The target was the bacterial molybdopterin synthase sulfur carrier subunit, a small protein that delivers sulfur during molybdenum cofactor synthesis. The site covered an exposed face of its beta sheet, the neighboring loops, the edge of a helix and a stretch leading into the C-terminal tail.

Target sequence: MTMIRVRLFAALRELAGASEVEAEGKSAGDVIDVLSSRYGERFTQIAAVGSVVVNGERASRSTPVAPGDEVALLPPVSGGSPMRNSRG

Starting minibinder, 77 residues: SDARFHRRLIRQLERLERRRPLTREQRTHFIYLYFSAEEALERGLSEERVAEAFDEVREDPESADLADIVLREVEAE

Here is the predicted structure of the unmutated complex.
């Protein structure tokens, strides 16, 4: 079973500590769920409000993926604030 | 103005895509820049916030020239 290559931008890249990572999955949503479990709640919340690209085309969580595909997670430029951030 | 700058970015990105074939990876970076410019225009964000996205793409050797070409064309206007 081959891993899916994932590109991370901006806040997602910072939270993961890398611009490219790998995750298994049969859909973009599976891949996002793996990464969200790996990197924690802030990653999860930002990825949920961001955009998904598969193989250079706009996609959704339901978009199927296979070995050799590339997924990209694009947070919004505004930072994608989750519910509340109590830190100043 | 920032809105005029963002509209010029969007226009130059669209022209770049029409003029040259992009690899899958380059299309991913194109979409990131395009979405960033569209959101910045919609939300009235500064040029600096969008420039950060372009700087990030310039770090990728396969896509750096896309960011450079777009910025150069916008500045030439």
């Amino acid at each position: 079973m081959t891993m899916i290559r994932v590109r991370l931008f901006a806040a997602l890249r910072e939270l993961a500590g890398a611009s490219e990572v790998e995750a298994e999955g049969k859909s973009a949503g599976d891949v996002i769920d793996v990464l969200s479990s790996r990197y924690g709640e802030r990653f999860t919340q930002i990825a949920a409000v961001g955009s998904v690209v598969v193989n250079g085309e706009r996609a959704s969580r339901s978009t199927p993926v296979a070995p050799g595909d590339e997924v990209a997670l694009l947070p919004p430029v505004s930072g994608g604030s989750p519910m509340r951030n109590s830190r100043g | 103005s920032d809105a005029r700058f963002h509209r010029r970015l969007i226009r130059q990105l669209e022209r770049l895509e029409r003029r040259r074939p992009l690899t899958r990876e380059q299309r991913t970076h194109f979409i990131y820049l395009y979405f960033s410019a569209e959101e910045a225009l919609e939300r009235g964000l500064s040029e600096e916030r969008v420039a950060e996205a372009f700087d990030e793409v310039r770090e990728d050797p396969e896509s750096a020239d896309l960011a450079d070409i777009v910025l150069r064309e916008v500045e030439a206007e």

All structures here were computed, and every statement about binding rests on a prediction of the interface rather than a measurement.

The binder's second helix lay across a hydrophobic patch formed by target Phe9, Val53 and Leu74, reaching from target Asn55 at one end to Val77 and Ser78 at the other. Its third helix presented acidic side chains to target Arg13. Each variant was made from, and compared with, the best design so far, called the parent sequence.

## Variant 1: Glu25Arg and His29Asp

In the binder's second helix, Glu25 formed a salt bridge with target Arg7 but sat near the acidic target Glu70, while His29 rested against target Arg7 and Phe9. The binder was changed by Glu25Arg and His29Asp, and what followed was a predicted impairment of binding.

Asp29 paired with target Arg7 but no longer touched Phe9. Arg25 lay against the like-charged target Arg7, made a backbone hydrogen bond with it and formed a salt bridge with target Glu20. Distant contacts with target Pro76 and Val77 were lost, and the new ion pairs apparently did not make up for the losses.

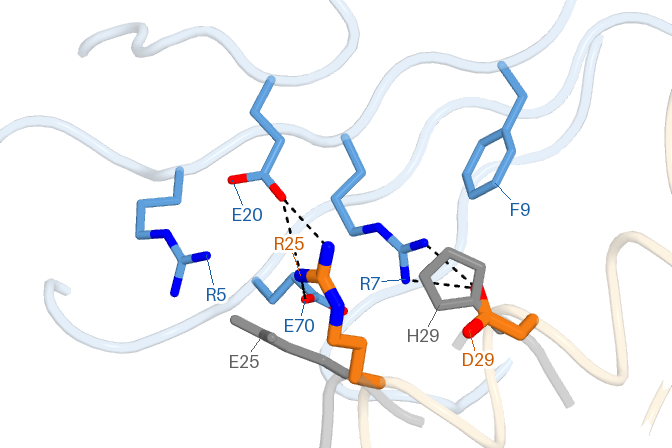
Glu25Arg and His29Asp, with old side chains in gray, new ones in orange and target residues, including Arg7, Phe9 and Glu20, in blue. In every panel, a dashed line is a polar contact in that particular model; only those that persist from model to model count as bonds in the text.

## Variant 2: Glu25Arg

Glu25Arg alone removed the same salt bridge to target Arg7 while leaving binder His29 in place. In its presence, predicted binding appeared enhanced, and this variant became the parent sequence.

Arg25 lay against target Arg7 despite their shared charge, as flat guanidinium groups can. Relief of repulsion from target Glu70 may explain the gain. The comparison also pointed to His29Asp as the harmful member of the previous pair.

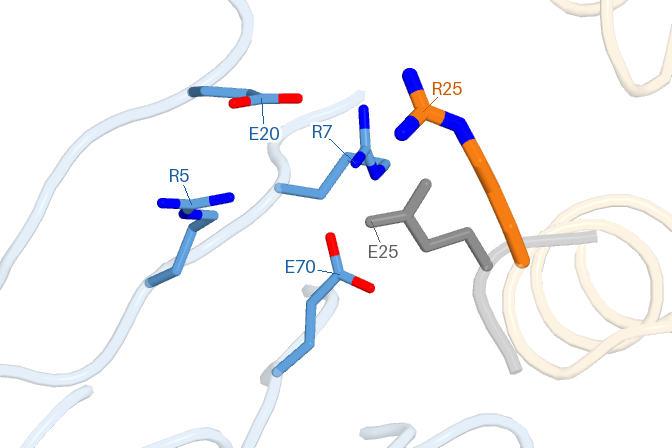
Glu25Arg beside target Arg7, Glu20 and Glu70.

## Variant 3: Ser36Leu and Glu39Asn

Farther along the second helix, Ser36 only grazed target Val77. Binder Glu39 touched target Pro76 and Val77 and hydrogen-bonded to the Val77 and Ser78 backbone and the Ser78 side chain. Binding was modelled for Ser36Leu with Glu39Asn, which hurt it greatly.

Both new residues touched target Val77, but the glutamate's hydrogen bonds were gone. Asparagine may have been too short to make them, although either substitution could have caused the decline.

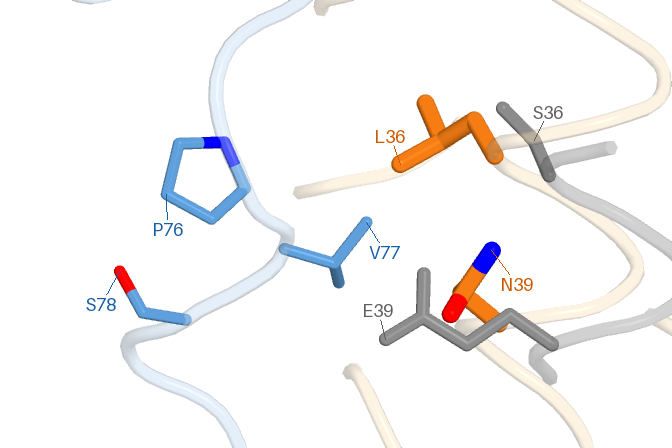
Ser36Leu and Glu39Asn near target Pro76, Val77 and Ser78.

## Variant 4: Arg49Leu

From the binder's third helix, Arg49 leaned on target Val77 and hydrogen-bonded to its backbone. Changing the binder by Arg49Leu brought a large impairment in computed binding.

Leu49 scarcely reached Val77. A leucine side chain cannot donate a hydrogen bond, but this variant alone could not distinguish the loss of arginine from a poor fit of its replacement.

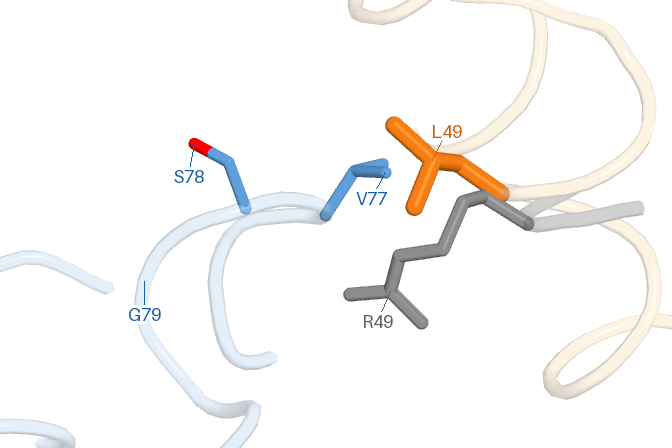
Arg49Leu with target Val77, Ser78 and Gly79.

## Variant 5: Arg49Ala

Arg49Ala cut the same partner of target Val77 back to a methyl group. With this substitution, predicted binding appeared essentially unaffected, and the parent sequence was kept.

Ala49 only brushed target Val77 and Gly80, and binder Glu39 lost a hydrogen bond to target Ser78. However, binder Thr28, His29 and Glu38 gained polar contacts with target Glu70, Arg7 and Arg58, respectively, which may have compensated. The arginine therefore seemed dispensable, and its lost contacts did not fully explain the leucine result.

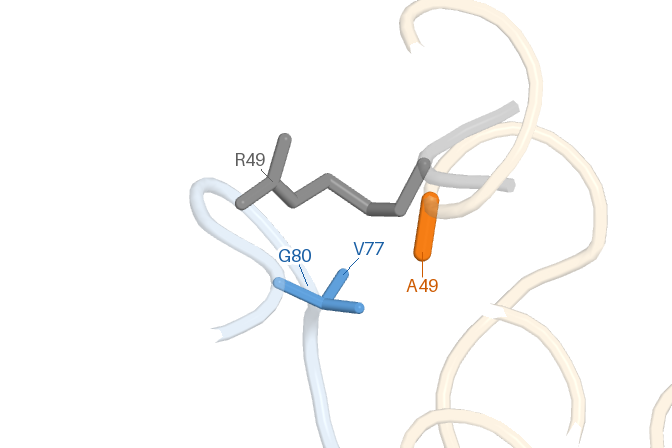
Arg49Ala near target Val77 and Gly80, with the old binder laid onto the new pose.

## Variant 6: Glu56Gly

Glu56, in the binder's third helix, touched target Phe9, hydrogen-bonded to the Ala10 backbone and formed a salt bridge with Arg13. When Glu56Gly was evaluated, it severely hurt predicted binding.

Gly56 made no lasting contact with the target. Removing the side chain probably left this patch uncovered, and glycine's flexibility may also have weakened the helix.

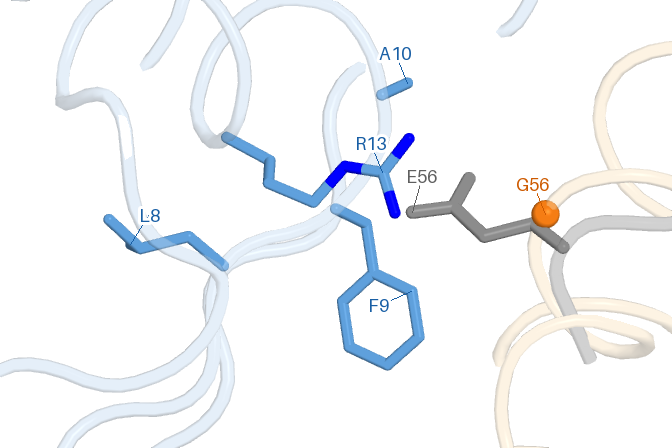
Glu56Gly opposite target Phe9, Ala10 and Arg13.

## Variant 7: Arg24Phe

Near the start of the second helix, binder Arg24 lay against target Asn55 and hydrogen-bonded to it. The binder was changed by Arg24Phe, and the predicted consequence was much weaker binding.

Phe24 contacted target Glu70 instead of Asn55, and contacts with target Val77 and Ser78 were lost at the far end. A rigid, nonpolar ring may have suited this polar edge poorly and shifted the binder.

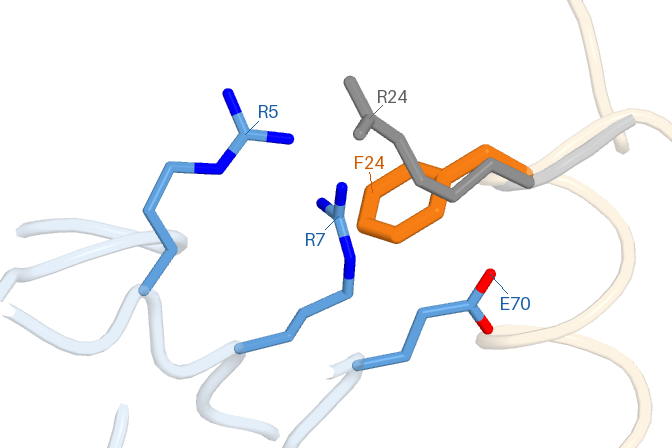
Arg24Phe near target Arg5, Arg7 and Glu70, with the old binder superimposed on the new pose.

## Variant 8: Arg24Lys and Glu59His

Arg24Lys altered the partner of target Asn55, while Glu59His replaced a third-helix glutamate paired with target Arg13. In their presence, modelled binding appeared diminished.

Lys24 still touched Asn55 but made no hydrogen bond, and His59 had no stable target contact. Histidine, being mostly neutral, is a poor stand-in for an acid facing arginine, but either lost interaction could have mattered.

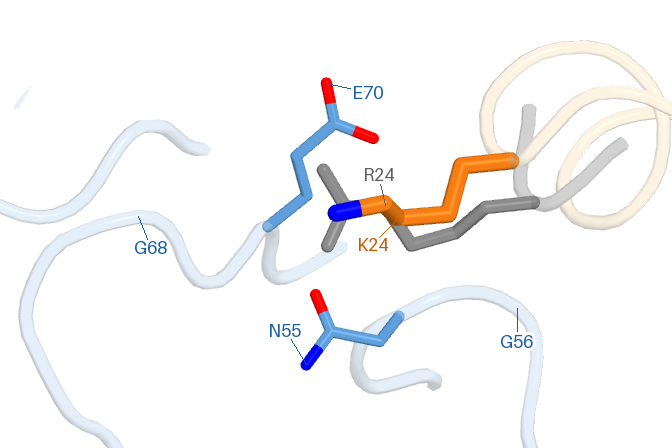
Arg24Lys beside target Asn55, Gly56 and Glu70.

## Variant 9: Arg24Glu and Phe35Trp

Arg24Glu reversed the charge next to target Asn55. Phe35Trp enlarged a second-helix ring that rested on target Ser51, Arg58 and Leu74. Binding was computed for the pair, which hurt it.

Glu24 touched Asn55 without hydrogen bonding, and Trp35 kept Ser51 and Leu74 but lost Arg58. The larger ring found no additional partner, though its effect could not be separated from that of the charge reversal.

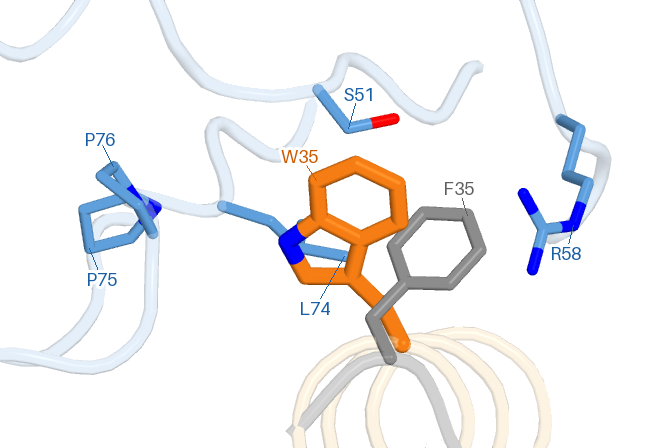
Phe35Trp among target Ser51, Arg58 and Leu74.

## Variant 10: Arg24Tyr and Glu56Gln

The binder was changed by Arg24Tyr, at the contact with target Asn55, and Glu56Gln, at the contact with target Phe9, Ala10 and Arg13. A predicted impairment of binding followed.

Tyr24 stayed against Asn55 without the hydrogen bond. Gln56 bonded to the backbone of target Leu8 and Ala10 and touched Phe9 and Arg13, but its neutral amide could form no salt bridge. The added backbone bond apparently did not offset the combined losses.

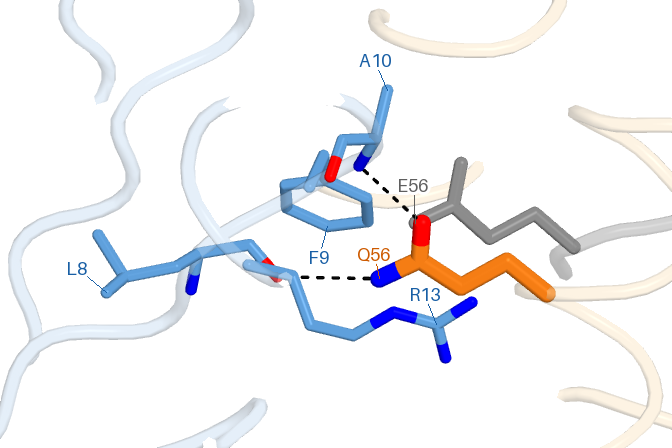
Glu56Gln with target Leu8, Phe9, Ala10 and Arg13.

## Variant 11: Glu39Leu and Arg43Tyr

Binder Glu39 and Arg43, one helical turn apart, both hydrogen-bonded to target Ser78. In the presence of Glu39Leu and Arg43Tyr, predicted binding appeared greatly diminished.

Leu39 touched only target Val77, and Tyr43 found no consistent partner. Binder Arg49 switched from Val77 to Ser78. The exposed backbone of this target segment probably needed polar partners that a hydrophobic contact could not replace.

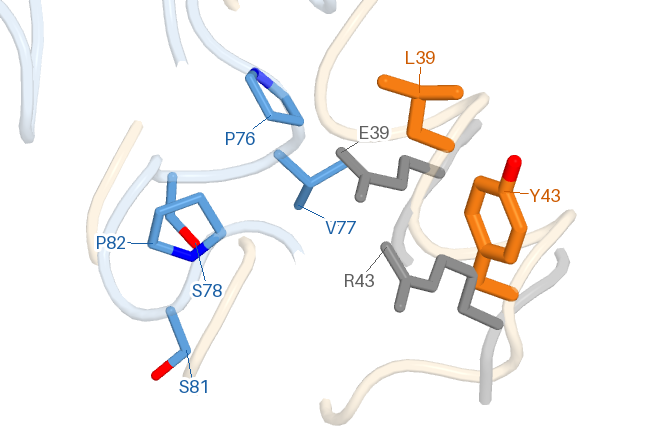
Glu39Leu and Arg43Tyr along target Pro76, Val77 and Ser78.

## Variant 12: Arg24Tyr and Glu39Val

Arg24Tyr and Glu39Val replaced hydrogen-bonding residues toward opposite ends of the second helix, one facing target Asn55 and the other target Pro76 through Ser78. Evaluated together, they sharply reduced predicted binding.

The binder could not be placed reliably on the target, so no specific contacts could explain the result.

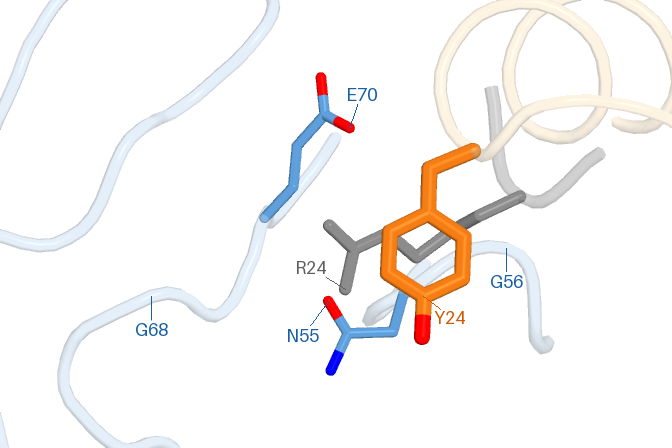
Arg24Tyr with target Asn55, Gly56 and Glu70.

## Variant 13: Ser36Leu

The binder was changed by Ser36Leu alone, enlarging the serine that lightly touched target Val77. What followed was a large loss of predicted binding.

Leu36 settled against Val77, but binder Glu39 lost its contact with target Pro76 and its hydrogen bonds to the Val77 backbone and Ser78 side chain. The leucine probably crowded this segment away from the glutamate, suggesting that a new contact can cost more than it adds when it disturbs a neighbor.

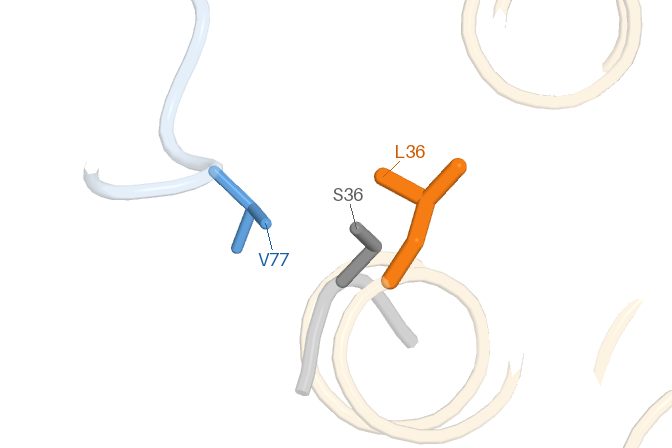
Ser36Leu next to target Val77.

## Variant 14: Phe35Asn

Phe35Asn put a small amide in place of the ring lying on target Ser51, Arg58 and Leu74. With it present, computed binding appeared enhanced, and the parent sequence now carried Glu25Arg and Phe35Asn.

Asn35 gave up Leu74 but hydrogen-bonded to Ser51 and Arg58. These polar residues at the rim of the hydrophobic patch were probably better served by an amide, which can both donate and accept hydrogen bonds.

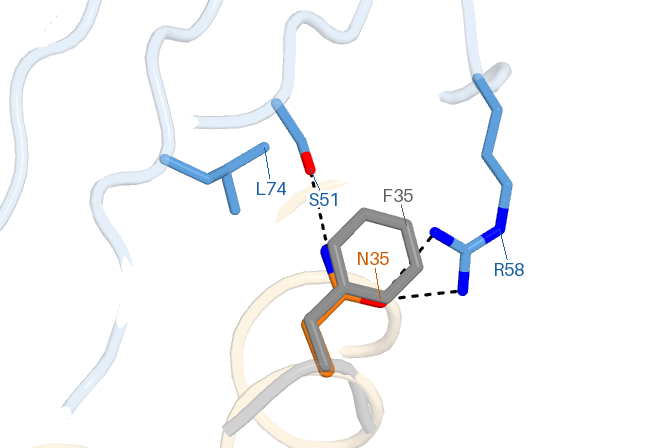
Phe35Asn facing target Ser51, Arg58 and Leu74.

## Variant 15: Asn35Val

Asn35Val exchanged the new partner of target Ser51 and Arg58 for a nonpolar residue of similar size. Binding was modelled for this substitution, which hurt it badly.

Val35 made only glancing contact with either residue, and binder Thr28 lost touch with target Val53. This suggested that asparagine's advantage came from hydrogen bonding rather than small size alone, although valine also fits helices relatively poorly.

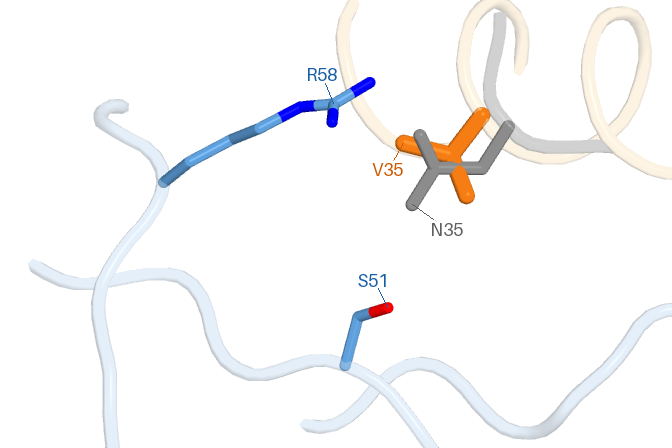
Asn35Val beside target Ser51 and Arg58.

## Variant 16: Glu39Arg and Glu59Tyr

Binder Glu39 held target Pro76 through Ser78, and binder Glu59 paired with target Arg13. The changes Glu39Arg and Glu59Tyr were predicted to impair binding.

Arg39 lay along Pro76 and Val77 without hydrogen bonds, and Tyr59 touched Arg13 without a salt bridge. Contact alone seemed insufficient to replace the polar interactions, though neither substitution was isolated.

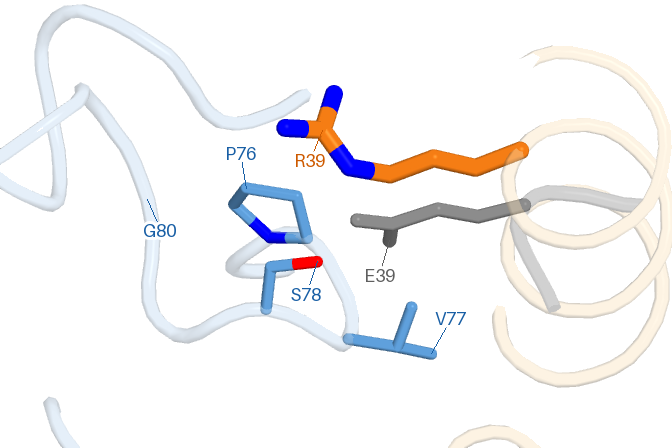
Glu39Arg near target Pro76, Val77 and Ser78.

## Variant 17: Arg24Ala and Glu56Phe

Arg24Ala shortened the residue hydrogen-bonded to target Asn55, and Glu56Phe replaced the acid contacting target Phe9, Ala10 and Arg13. In their presence, predicted binding appeared enhanced, and both entered the parent sequence.

Ala24 still touched Asn55, while Phe56 covered Phe9, Ala10 and Arg13. An aromatic ring can lie favorably against both nonpolar groups and arginine, which may have outweighed the lost polar bonds. Alanine may also have stabilized its helix, so the credit belonged to the pair.

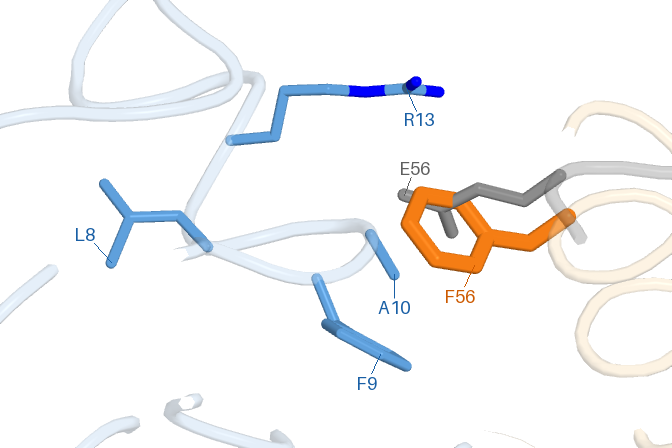
Glu56Phe with target Phe9, Ala10 and Arg13.

## The resulting design

The best design overall was variant 17, carrying Arg24Ala, Glu25Arg, Phe35Asn and Glu56Phe. It was predicted to bind far better than the starting design, and its interface was modelled with confidence.

Final sequence: SDARFHRRLIRQLERLERRRPLTARQRTHFIYLYNSAEEALERGLSEERVAEAFDFVREDPESADLADIVLREVEAE

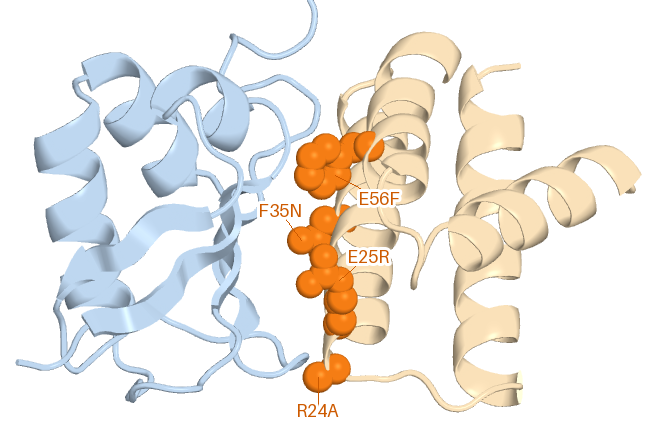
The final complex, with the target in pale blue, the binder in pale orange and side chains that differ from the start as orange spheres.

The predictions favored a binder that covered the target's hydrophobic patch while supplying polar partners around it. Binder Thr28, His29, Ile31 and Tyr32 covered target Phe9, Val53 and Leu74, and aspartate at position 29 appeared unfavorable. Binder position 35 did best with asparagine bonded to target Ser51 and Arg58, and position 25 preferred arginine to glutamate. Phenylalanine at 56 was favored together with alanine at 24, whereas glycine at 56 and phenylalanine at 24 were each strongly disfavored.

Near the target's tail, the predictions favored keeping the small Ser36 and the hydrogen-bonding Glu39 and Arg43 on the binder, and avoiding leucine at 36 or 49. They also supported keeping binder Glu59 opposite target Arg13. The case for Glu39, Arg43 and Glu59 was less direct because they were replaced only in double substitutions, but every variant that gave up one of them was predicted to bind worse.